# Substitutions in an antibody Fv against a DUF2949 protein

The target is a DUF2949 domain-containing protein from the cyanobacterial order Acaryochloridales, and the sequence may cover just one domain. The site is a mostly helical surface near the N-terminus, mixing charged and nonpolar side chains.

Target sequence: MNYSAQTKLIRYLREELLIPSDAIALAIRQQHNLSSQLPIILWQFGFITIQQLDQVFEWLEQTRVFEWGGSFSGHLNQQCIKH

Starting Fv, heavy and light variable domains: VH: QVQLVQSGAEVKKPGSSVKVSCKASGGTDKYYTIGWVRQAPGQGLEWVGSVAPLYGKTNYARKFQGRVTITADKSSNIAYMELTSLRFEDTAVYYCARAFVLWDSSGDVIFDEALQVWGQGTTVTVSS VL: QSALTQPPSASGSPGQSVTISCTGTYNDIGSHDAVSWYQQHAGKVPKLMIFEVSDRPSGVPDRFSGSKSGNTASLTVSGLQAEDEADYYCSSLASDTQTIVFGGGTKLTVL

Structure prediction before any mutation:
Amino acid sequence: MNYSAQTKLIRYLREELLIPSDAIALAIRQQHNLSSQLPIILWQFGFITIQQLDQVFEWLEQTRVFEWGGSFSGHLNQQCIKH
Amino acid sequence: QVQLVQSGAEVKKPGSSVKVSCKASGGTDKYYTIGWVRQAPGQGLEWVGSVAPLYGKTNYARKFQGRVTITADKSSNIAYMELTSLRFEDTAVYYCARAFVLWDSSGDVIFDEALQVWGQGTTVTVSS
Amino acid sequence: QSALTQPPSASGSPGQSVTISCTGTYNDIGSHDAVSWYQQHAGKVPKLMIFEVSDRPSGVPDRFSGSKSGNTASLTVSGLQAEDEADYYCSSLASDTQTIVFGGGTKLTVL
């Protein structure tokens, strides 16, 4: 399985927004239980601000890294699906 | 910010083993991998394998399975690569390099392919 | 013995553009974006120049660019400078084995 969309998002969070890796790991563990997208979970837990949440969604739009309902496939060329 | 410092050069006889160390400093992020890449004189880069210290998870290139053991001491931030049954063709510079631990949507660990930080290299010479 | 095929050499004059190719399989290149490029000057350690096909680490000038089409990734160096003379290696995650593979390397000469 190709995980490129998820890995690109995690790299952006760690490298550009400098979000602590512990926070990302926690949010990933909650992703299935909350049926929500990773950026929204990070915001709900207080790990990112509303401004940072907006930055992430803007970045997702610009990079065409989109997944419906929080399900990432990693096939960017085959799955450019916008919300 | 993160630096990788490797142990010094080694001269070994055929049939022996070598253990190279790689110490990470300047960071506290535990969600990383330490990979090992070698380069024989005048040759290209060759993947050896890696470890994710937090998870104890390893990954070895098929060519080295059975001869390589990669370990890590989480408390000291040191990773080790041990190569046994050394041959003349194992003469190379051995680099350690650091990458992210990433996750898929199920939370399964992924070793990032991009090697962001490199050690200075350790020359291992196998000579009789 | 490299899993990814690169030309052994490439050259260009100062100010020109040079493109280095890296061809693998669908599992190596075509199916995902886990593709990187490294620069290595003689006697130096490799340096990450491009990751995820086209992303640049902080500090890498934008005259280095990456792309992919089908099973071939490409590194383009524009505005060629003498300091760009080095060996260049591509790498990818082989999705069927979950291991890293490298290209054989390309020696870039600046004329």

Every structure and binding outcome here is computed, not measured. Numbering runs sequentially along each chain, not by an antibody scheme. The starting Fv is the first lead.

## Heavy-chain aspartate 29 to lysine, leucine 102 to proline, aspartate 104 to serine; light-chain aspartate 33 to asparagine

Heavy-chain Asp29 bonds to target Arg14 and Ser21, Leu102 rests on target Thr7 and Ile10, and Asp104 meets target Tyr3. Light-chain Asp33 contacts target Ser4. These substitutions make predicted binding much weaker, with no reliable placement of the Fv. Charge reversal beside an arginine and a proline in CDR-H3 are both plausible causes.

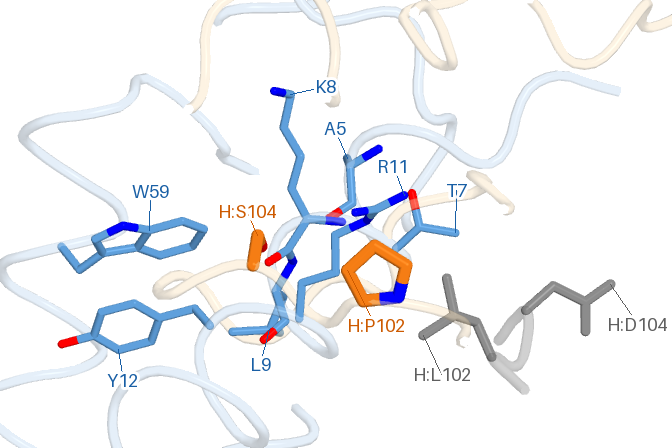
Heavy-chain Pro102 and Ser104 overlaid on the earlier pose near target Thr7, Lys8 and Arg11, with old side chains gray, new ones orange and target residues blue. Dashes in these pictures mark polar contacts in a single prediction; the text goes by what most predictions agree on, which may be fewer bonds.

## Heavy-chain leucine 102 to phenylalanine

Leu102 lies against target Thr7 and Ile10. The computed binding call is essentially no change. The ring keeps both contacts and reaches target Arg11, suggesting room for a larger hydrophobe but little reward. The lead stays.

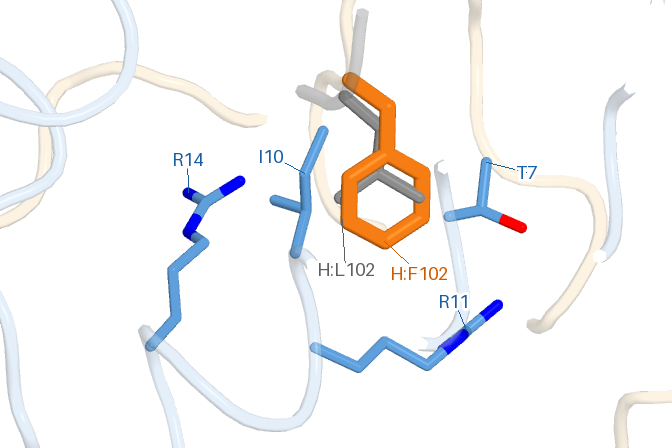
Heavy-chain leucine 102 to phenylalanine beside target Thr7, Ile10 and Arg11.

## Heavy-chain tyrosine 31 to asparagine, phenylalanine 100 to aspartate; light-chain aspartate 33 to glutamate, phenylalanine 51 to glycine

Heavy-chain Tyr31 covers target Ser21, Asp22 and Ala25, hydrogen-bonding to Asp22 and, through backbone, Arg14. Heavy-chain Phe100 spans target Arg11, Arg14 and Glu15. Light-chain Asp33 meets target Ser4, and Phe51 meets target Arg11. Note: this set is expected to weaken the complex greatly. No dependable pose emerges, perhaps because so much aromatic surface disappears.

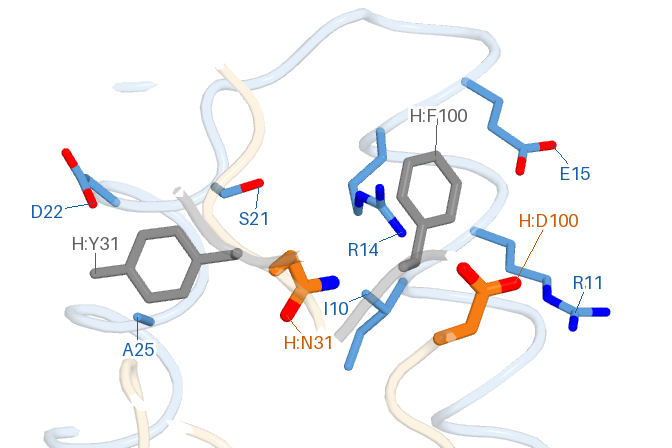
Heavy-chain Asn31 and Asp100 with target Arg11, Arg14, Glu15 and Asp22.

## Light-chain serine 31 to asparagine

Ser31, in CDR-L1, has no lasting contact with the target. In this model, the substitution appears to leave the Fv no better or worse at binding. Asparagine finds no steady partner either, which probably explains the tie. The lead stays.

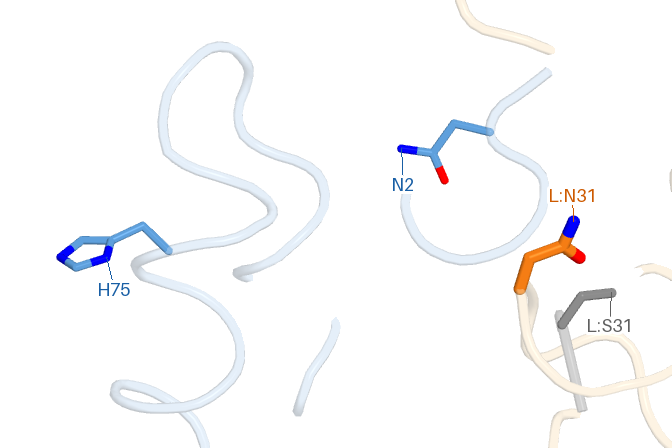
Light-chain serine 31 to asparagine near target Asn2 and His75.

## Heavy-chain aspartate 104 to alanine

Asp104, in CDR-H3, leans on target Tyr3. Alanine is a large predicted loss for binding, and the pose becomes uncertain. That modest contact hardly explains it; the carboxylate may help hold the loop's shape.

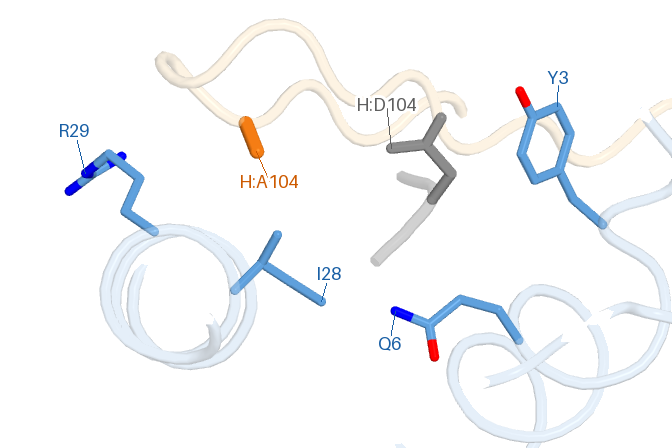
Heavy-chain aspartate 104 to alanine overlaid on the earlier pose, with target Tyr3, Gln6 and Ile28.

## Heavy-chain tryptophan 103 to proline, aspartate 104 to phenylalanine; light-chain serine 31 to glutamine

Heavy-chain Trp103 sits on target Ile10, Ile24, Ala25 and Ile28, and Asp104 on target Tyr3. Light-chain Ser31 has no steady partner. This variant is predicted to be a far weaker binder than the current lead and has no trustworthy placement. Removing the indole probably uncovers the nonpolar patch, though losing Asp104 could suffice.

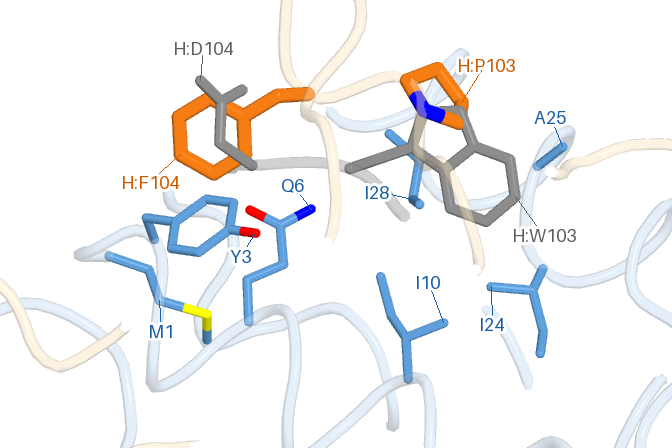
Heavy-chain Pro103 and Phe104 with target Tyr3, Ile10, Ile24 and Ile28.

## Heavy-chain serine 105 to isoleucine; light-chain serine 31 to arginine, aspartate 55 to asparagine

Heavy-chain Ser105 grazes target Gln6 and Gln31. Light-chain Ser31 lacks a steady contact, and Asp55 brushes target Lys8. Together the substitutions make predicted binding stronger, and this variant becomes the current lead.

Heavy-chain Ile105 settles against target Gln6, light-chain Arg31 skims target Asn2, and light-chain Asn55 has no stable contact. The pose shifts: heavy-chain Leu102 reaches target Arg11, and heavy-chain Trp103 gains a backbone hydrogen bond with target Thr7. Light-chain Asp33 trades its bond to target Ser4 for a salt bridge with Lys8. The benefit may lie in this reseating as a whole.

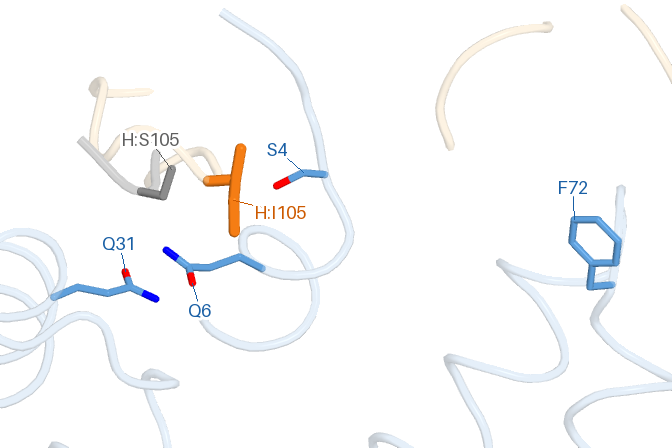
Heavy-chain serine 105 to isoleucine with target Ser4, Gln6 and Gln31.

## Heavy-chain tyrosine 31 to aspartate, phenylalanine 100 to tryptophan, aspartate 104 to methionine; light-chain glutamine 98 to arginine

Heavy-chain Tyr31 and Phe100 retain their contacts around target Asp22 and Arg14, while Asp104 now meets target Asn2 and Gln6. Light-chain Gln98 touches target Met1. The computed binding call is a large loss, with the pose unresolved. Heavy-chain Asp31 could repel target Asp22, and Asp104 is again missing.

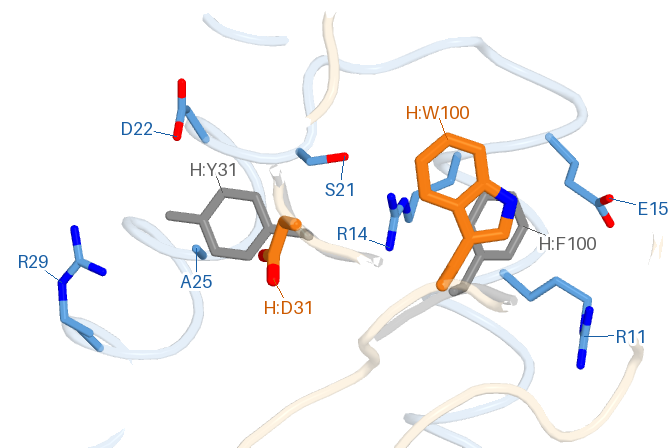
Heavy-chain Asp31 and Trp100 overlaid on the earlier pose, with target Arg11, Arg14, Glu15 and Asp22.

## Heavy-chain phenylalanine 100 to leucine

Phe100 lies across target Arg11, Arg14 and Glu15. Note: leucine is expected to strengthen the complex, and the variant becomes the current lead. It keeps the Arg14 and Glu15 contacts but gives up Arg11. A smaller nonpolar group may fit more easily among these long charged side chains.

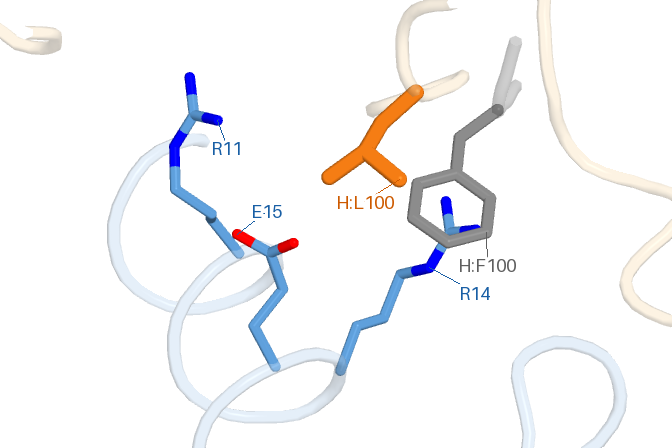
Heavy-chain phenylalanine 100 to leucine with target Arg11, Arg14 and Glu15.

## Heavy-chain tyrosine 31 to glutamate, leucine 102 to isoleucine, valine 109 to lysine; light-chain arginine 31 to lysine

Heavy-chain Tyr31 bonds to target Asp22, Leu102 contacts target Thr7 and Arg11, and Val109 grazes target Met1. Light-chain Arg31 now hydrogen-bonds to target Asn2. In this model, the set appears to leave the Fv much worse at binding, without a credible pose. An acid facing target Asp22 is again one suspect.

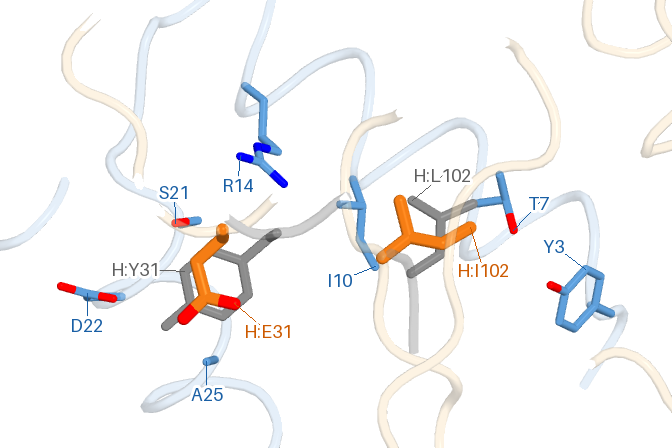
Heavy-chain Glu31 and Ile102 with target Thr7, Ile10, Arg14 and Asp22.

## Heavy-chain leucine 54 to valine, valine 101 to leucine, leucine 102 to phenylalanine

Leu54 has no steady target contact, Val101 makes a backbone hydrogen bond with target Arg14, and Leu102 meets target Thr7 and Arg11. The combination is a predicted loss for binding and is dropped.

Val54 remains unengaged, Leu101 keeps the bond, and Phe102 adds target Ile10. However, heavy-chain Trp103 switches its backbone bond from target Thr7 to Gln6, heavy-chain Asp104 leaves target Asn2, and light-chain Glu52 loses its bond to target Tyr3. These disturbances may outweigh the added packing.

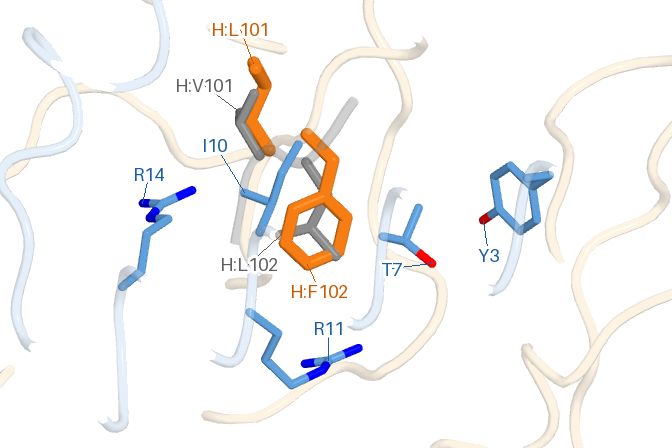
Heavy-chain Leu101 and Phe102 with target Thr7, Ile10, Arg11 and Arg14.

## Heavy-chain aspartate 29 to glutamate, tyrosine 31 to leucine, valine 101 to glutamate; light-chain alanine 34 to leucine

Heavy-chain Asp29, Tyr31 and Val101 all bond to target Arg14, and light-chain Ala34 rests on target Tyr3. This variant is modelled as a far weaker binder than the current lead, and its placement is unreliable. Heavy-chain Leu31 lacks a hydroxyl for target Asp22, and light-chain Leu34 might crowd target Tyr3.

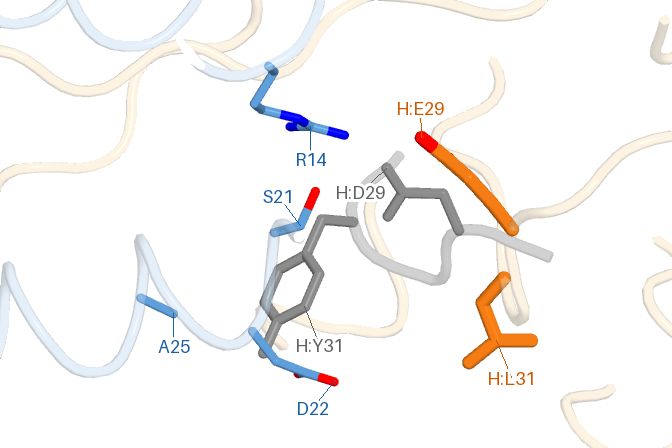
Heavy-chain Glu29 and Leu31 overlaid on the earlier pose, with target Arg14, Ser21 and Asp22.

## Heavy-chain tyrosine 31 to leucine, leucine 102 to lysine; light-chain aspartate 33 to asparagine, glutamate 52 to serine

Heavy-chain Tyr31 covers target Ser21, Asp22 and Ala25, and Leu102 touches target Thr7 and Arg11. Light-chain Asp33 pairs with target Lys8, though close to the like-charged Glu67. Light-chain Glu52 pairs with target Arg11 and contacts Tyr3 and Lys8. The substitutions make predicted binding much weaker, leaving no convincing pose. Removing acids and adding lysine probably suits this basic helix poorly.

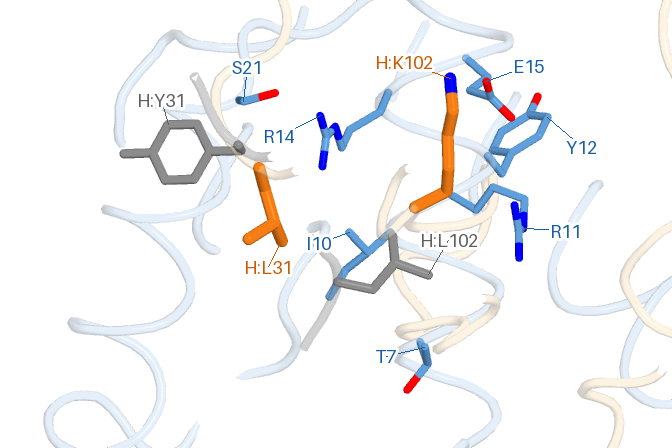
Heavy-chain Leu31 and Lys102 overlaid on the earlier pose, with target Thr7, Arg11, Arg14 and Ser21.

## Heavy-chain tryptophan 103 to leucine

Trp103 covers target Ile10, Ala25 and Ile28, with a backbone bond to Thr7. The computed binding call is a large loss. Leucine keeps that bond and touches target Ile24, Ala25 and Ile28, but misses Ile10. Heavy-chain Tyr31, Leu100 and Asp104 also lose contact or bonding with target Ala25, Arg14 and Gln6, respectively. The broad indole seems to span the patch and steady its neighbours.

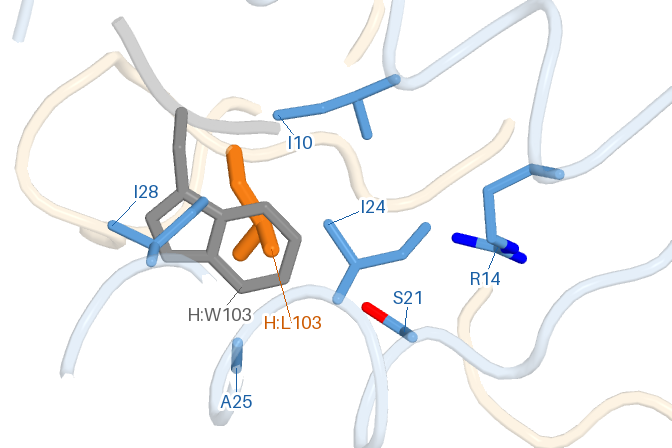
Heavy-chain tryptophan 103 to leucine with target Ile10, Ile24, Ala25 and Ile28.

## Light-chain asparagine 55 to aspartate

Asn55, in CDR-L2, holds no lasting target contact. Note: restoring aspartate is expected to weaken the complex, so asparagine stays. Asp55 has no steady partner either. Heavy-chain Glu113 gains a backbone bond with target Tyr3, but heavy-chain Leu102, Trp103 and Asp104 lose their links to target Arg11, Thr7 and Asn2. The effect looks indirect, and the contacts do not reveal its route.

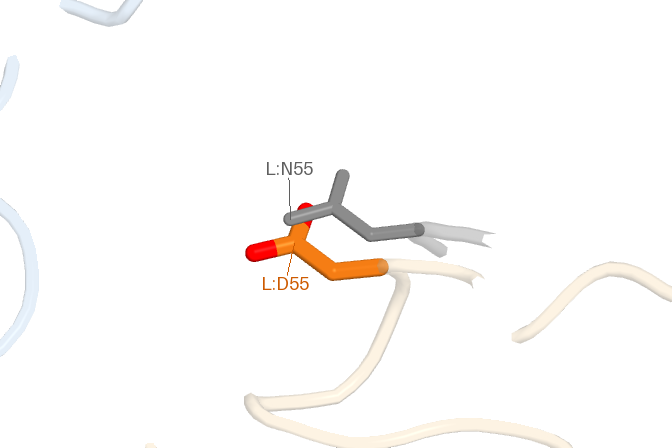
Light-chain asparagine 55 to aspartate, with no target residue near enough to draw.

## Heavy-chain leucine 100 to proline, valine 101 to leucine, leucine 102 to phenylalanine; light-chain glutamate 52 to aspartate

Heavy-chain Leu100 contacts target Arg14 and Glu15, Val101 bonds to target Arg14, and Leu102 meets target Thr7 and Arg11. Light-chain Glu52 engages target Tyr3, Lys8 and Arg11. In this model, the set appears to leave the Fv better at binding, and it becomes the current lead.

Heavy-chain Pro100 only grazes target Arg14, Leu101 preserves the backbone bond, and Phe102 adds target Ile10. Light-chain Asp52 releases target Tyr3 but keeps Lys8 and the Arg11 salt bridge. As the pose shifts, light-chain Asp33 regains its backbone bond with target Ser4, while heavy-chain Asp29 and Lys30 lose their bonds to target Arg14, Ser21 and Asp22. Leu101 and Phe102 were in a losing combination earlier, so context seems to matter. Proline may stiffen CDR-H3 usefully, but no substitution is isolated.

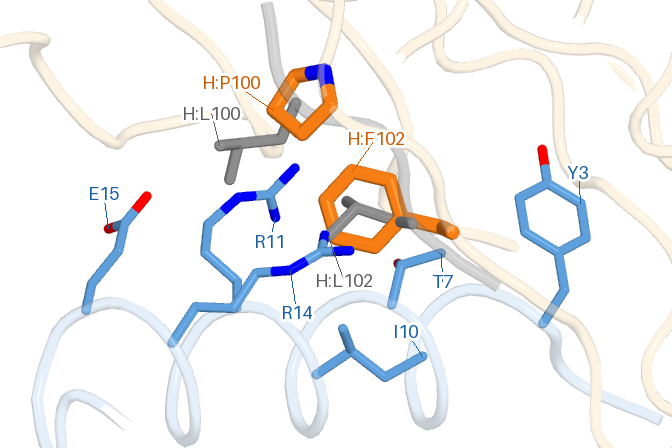
Heavy-chain Pro100 and Phe102 with target Thr7, Ile10, Arg11 and Arg14.

## The resulting design and what the target wants

This last variant is the overall best, predicted to bind far better than the start and with a confidently modelled interface. It carries heavy-chain Pro100, Leu101, Phe102 and Ile105, and light-chain Arg31, Asp52 and Asn55.

Final sequence: VH: QVQLVQSGAEVKKPGSSVKVSCKASGGTDKYYTIGWVRQAPGQGLEWVGSVAPLYGKTNYARKFQGRVTITADKSSNIAYMELTSLRFEDTAVYYCARAPLFWDISGDVIFDEALQVWGQGTTVTVSS VL: QSALTQPPSASGSPGQSVTISCTGTYNDIGRHDAVSWYQQHAGKVPKLMIFDVSNRPSGVPDRFSGSKSGNTASLTVSGLQAEDEADYYCSSLASDTQTIVFGGGTKLTVL

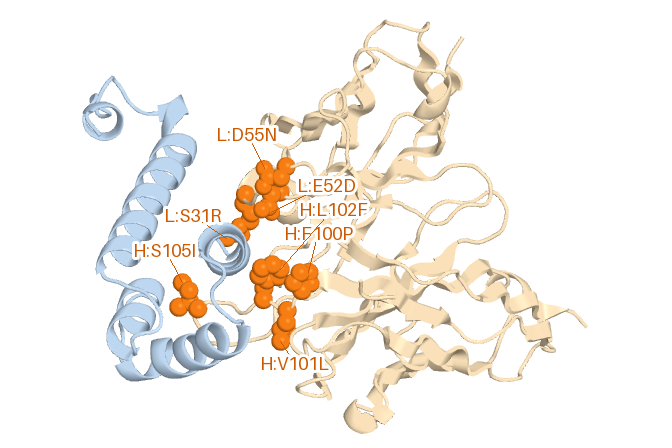
The final complex, with the target pale blue, the binder pale orange and side chains that differ from the start as orange spheres.

The predictions favor a nonpolar CDR-H3 core: tryptophan at heavy-chain 103 over target Ile24, Ala25 and Ile28, leucine or phenylalanine at 102 beside target Thr7, and a nonpolar residue smaller than phenylalanine at 100. Heavy-chain Tyr31 appears worth keeping against target Asp22, although it is never replaced alone.

The favored design meets target Lys8 and Arg11 with acids at light-chain 33 and 52 and heavy-chain 112. It surrounds target Tyr3 with light-chain His32, Ala34, Leu93, Ala94 and Thr97. The salt bridges from heavy-chain Asp29 and Lys30 appear dispensable in this pose.

The predictions most clearly disfavor shrinking heavy-chain Trp103, replacing heavy-chain Asp104 and returning aspartate to light-chain 55. Less certainly, they argue against acids facing target Asp22 and positive charge beside the target's basic helix.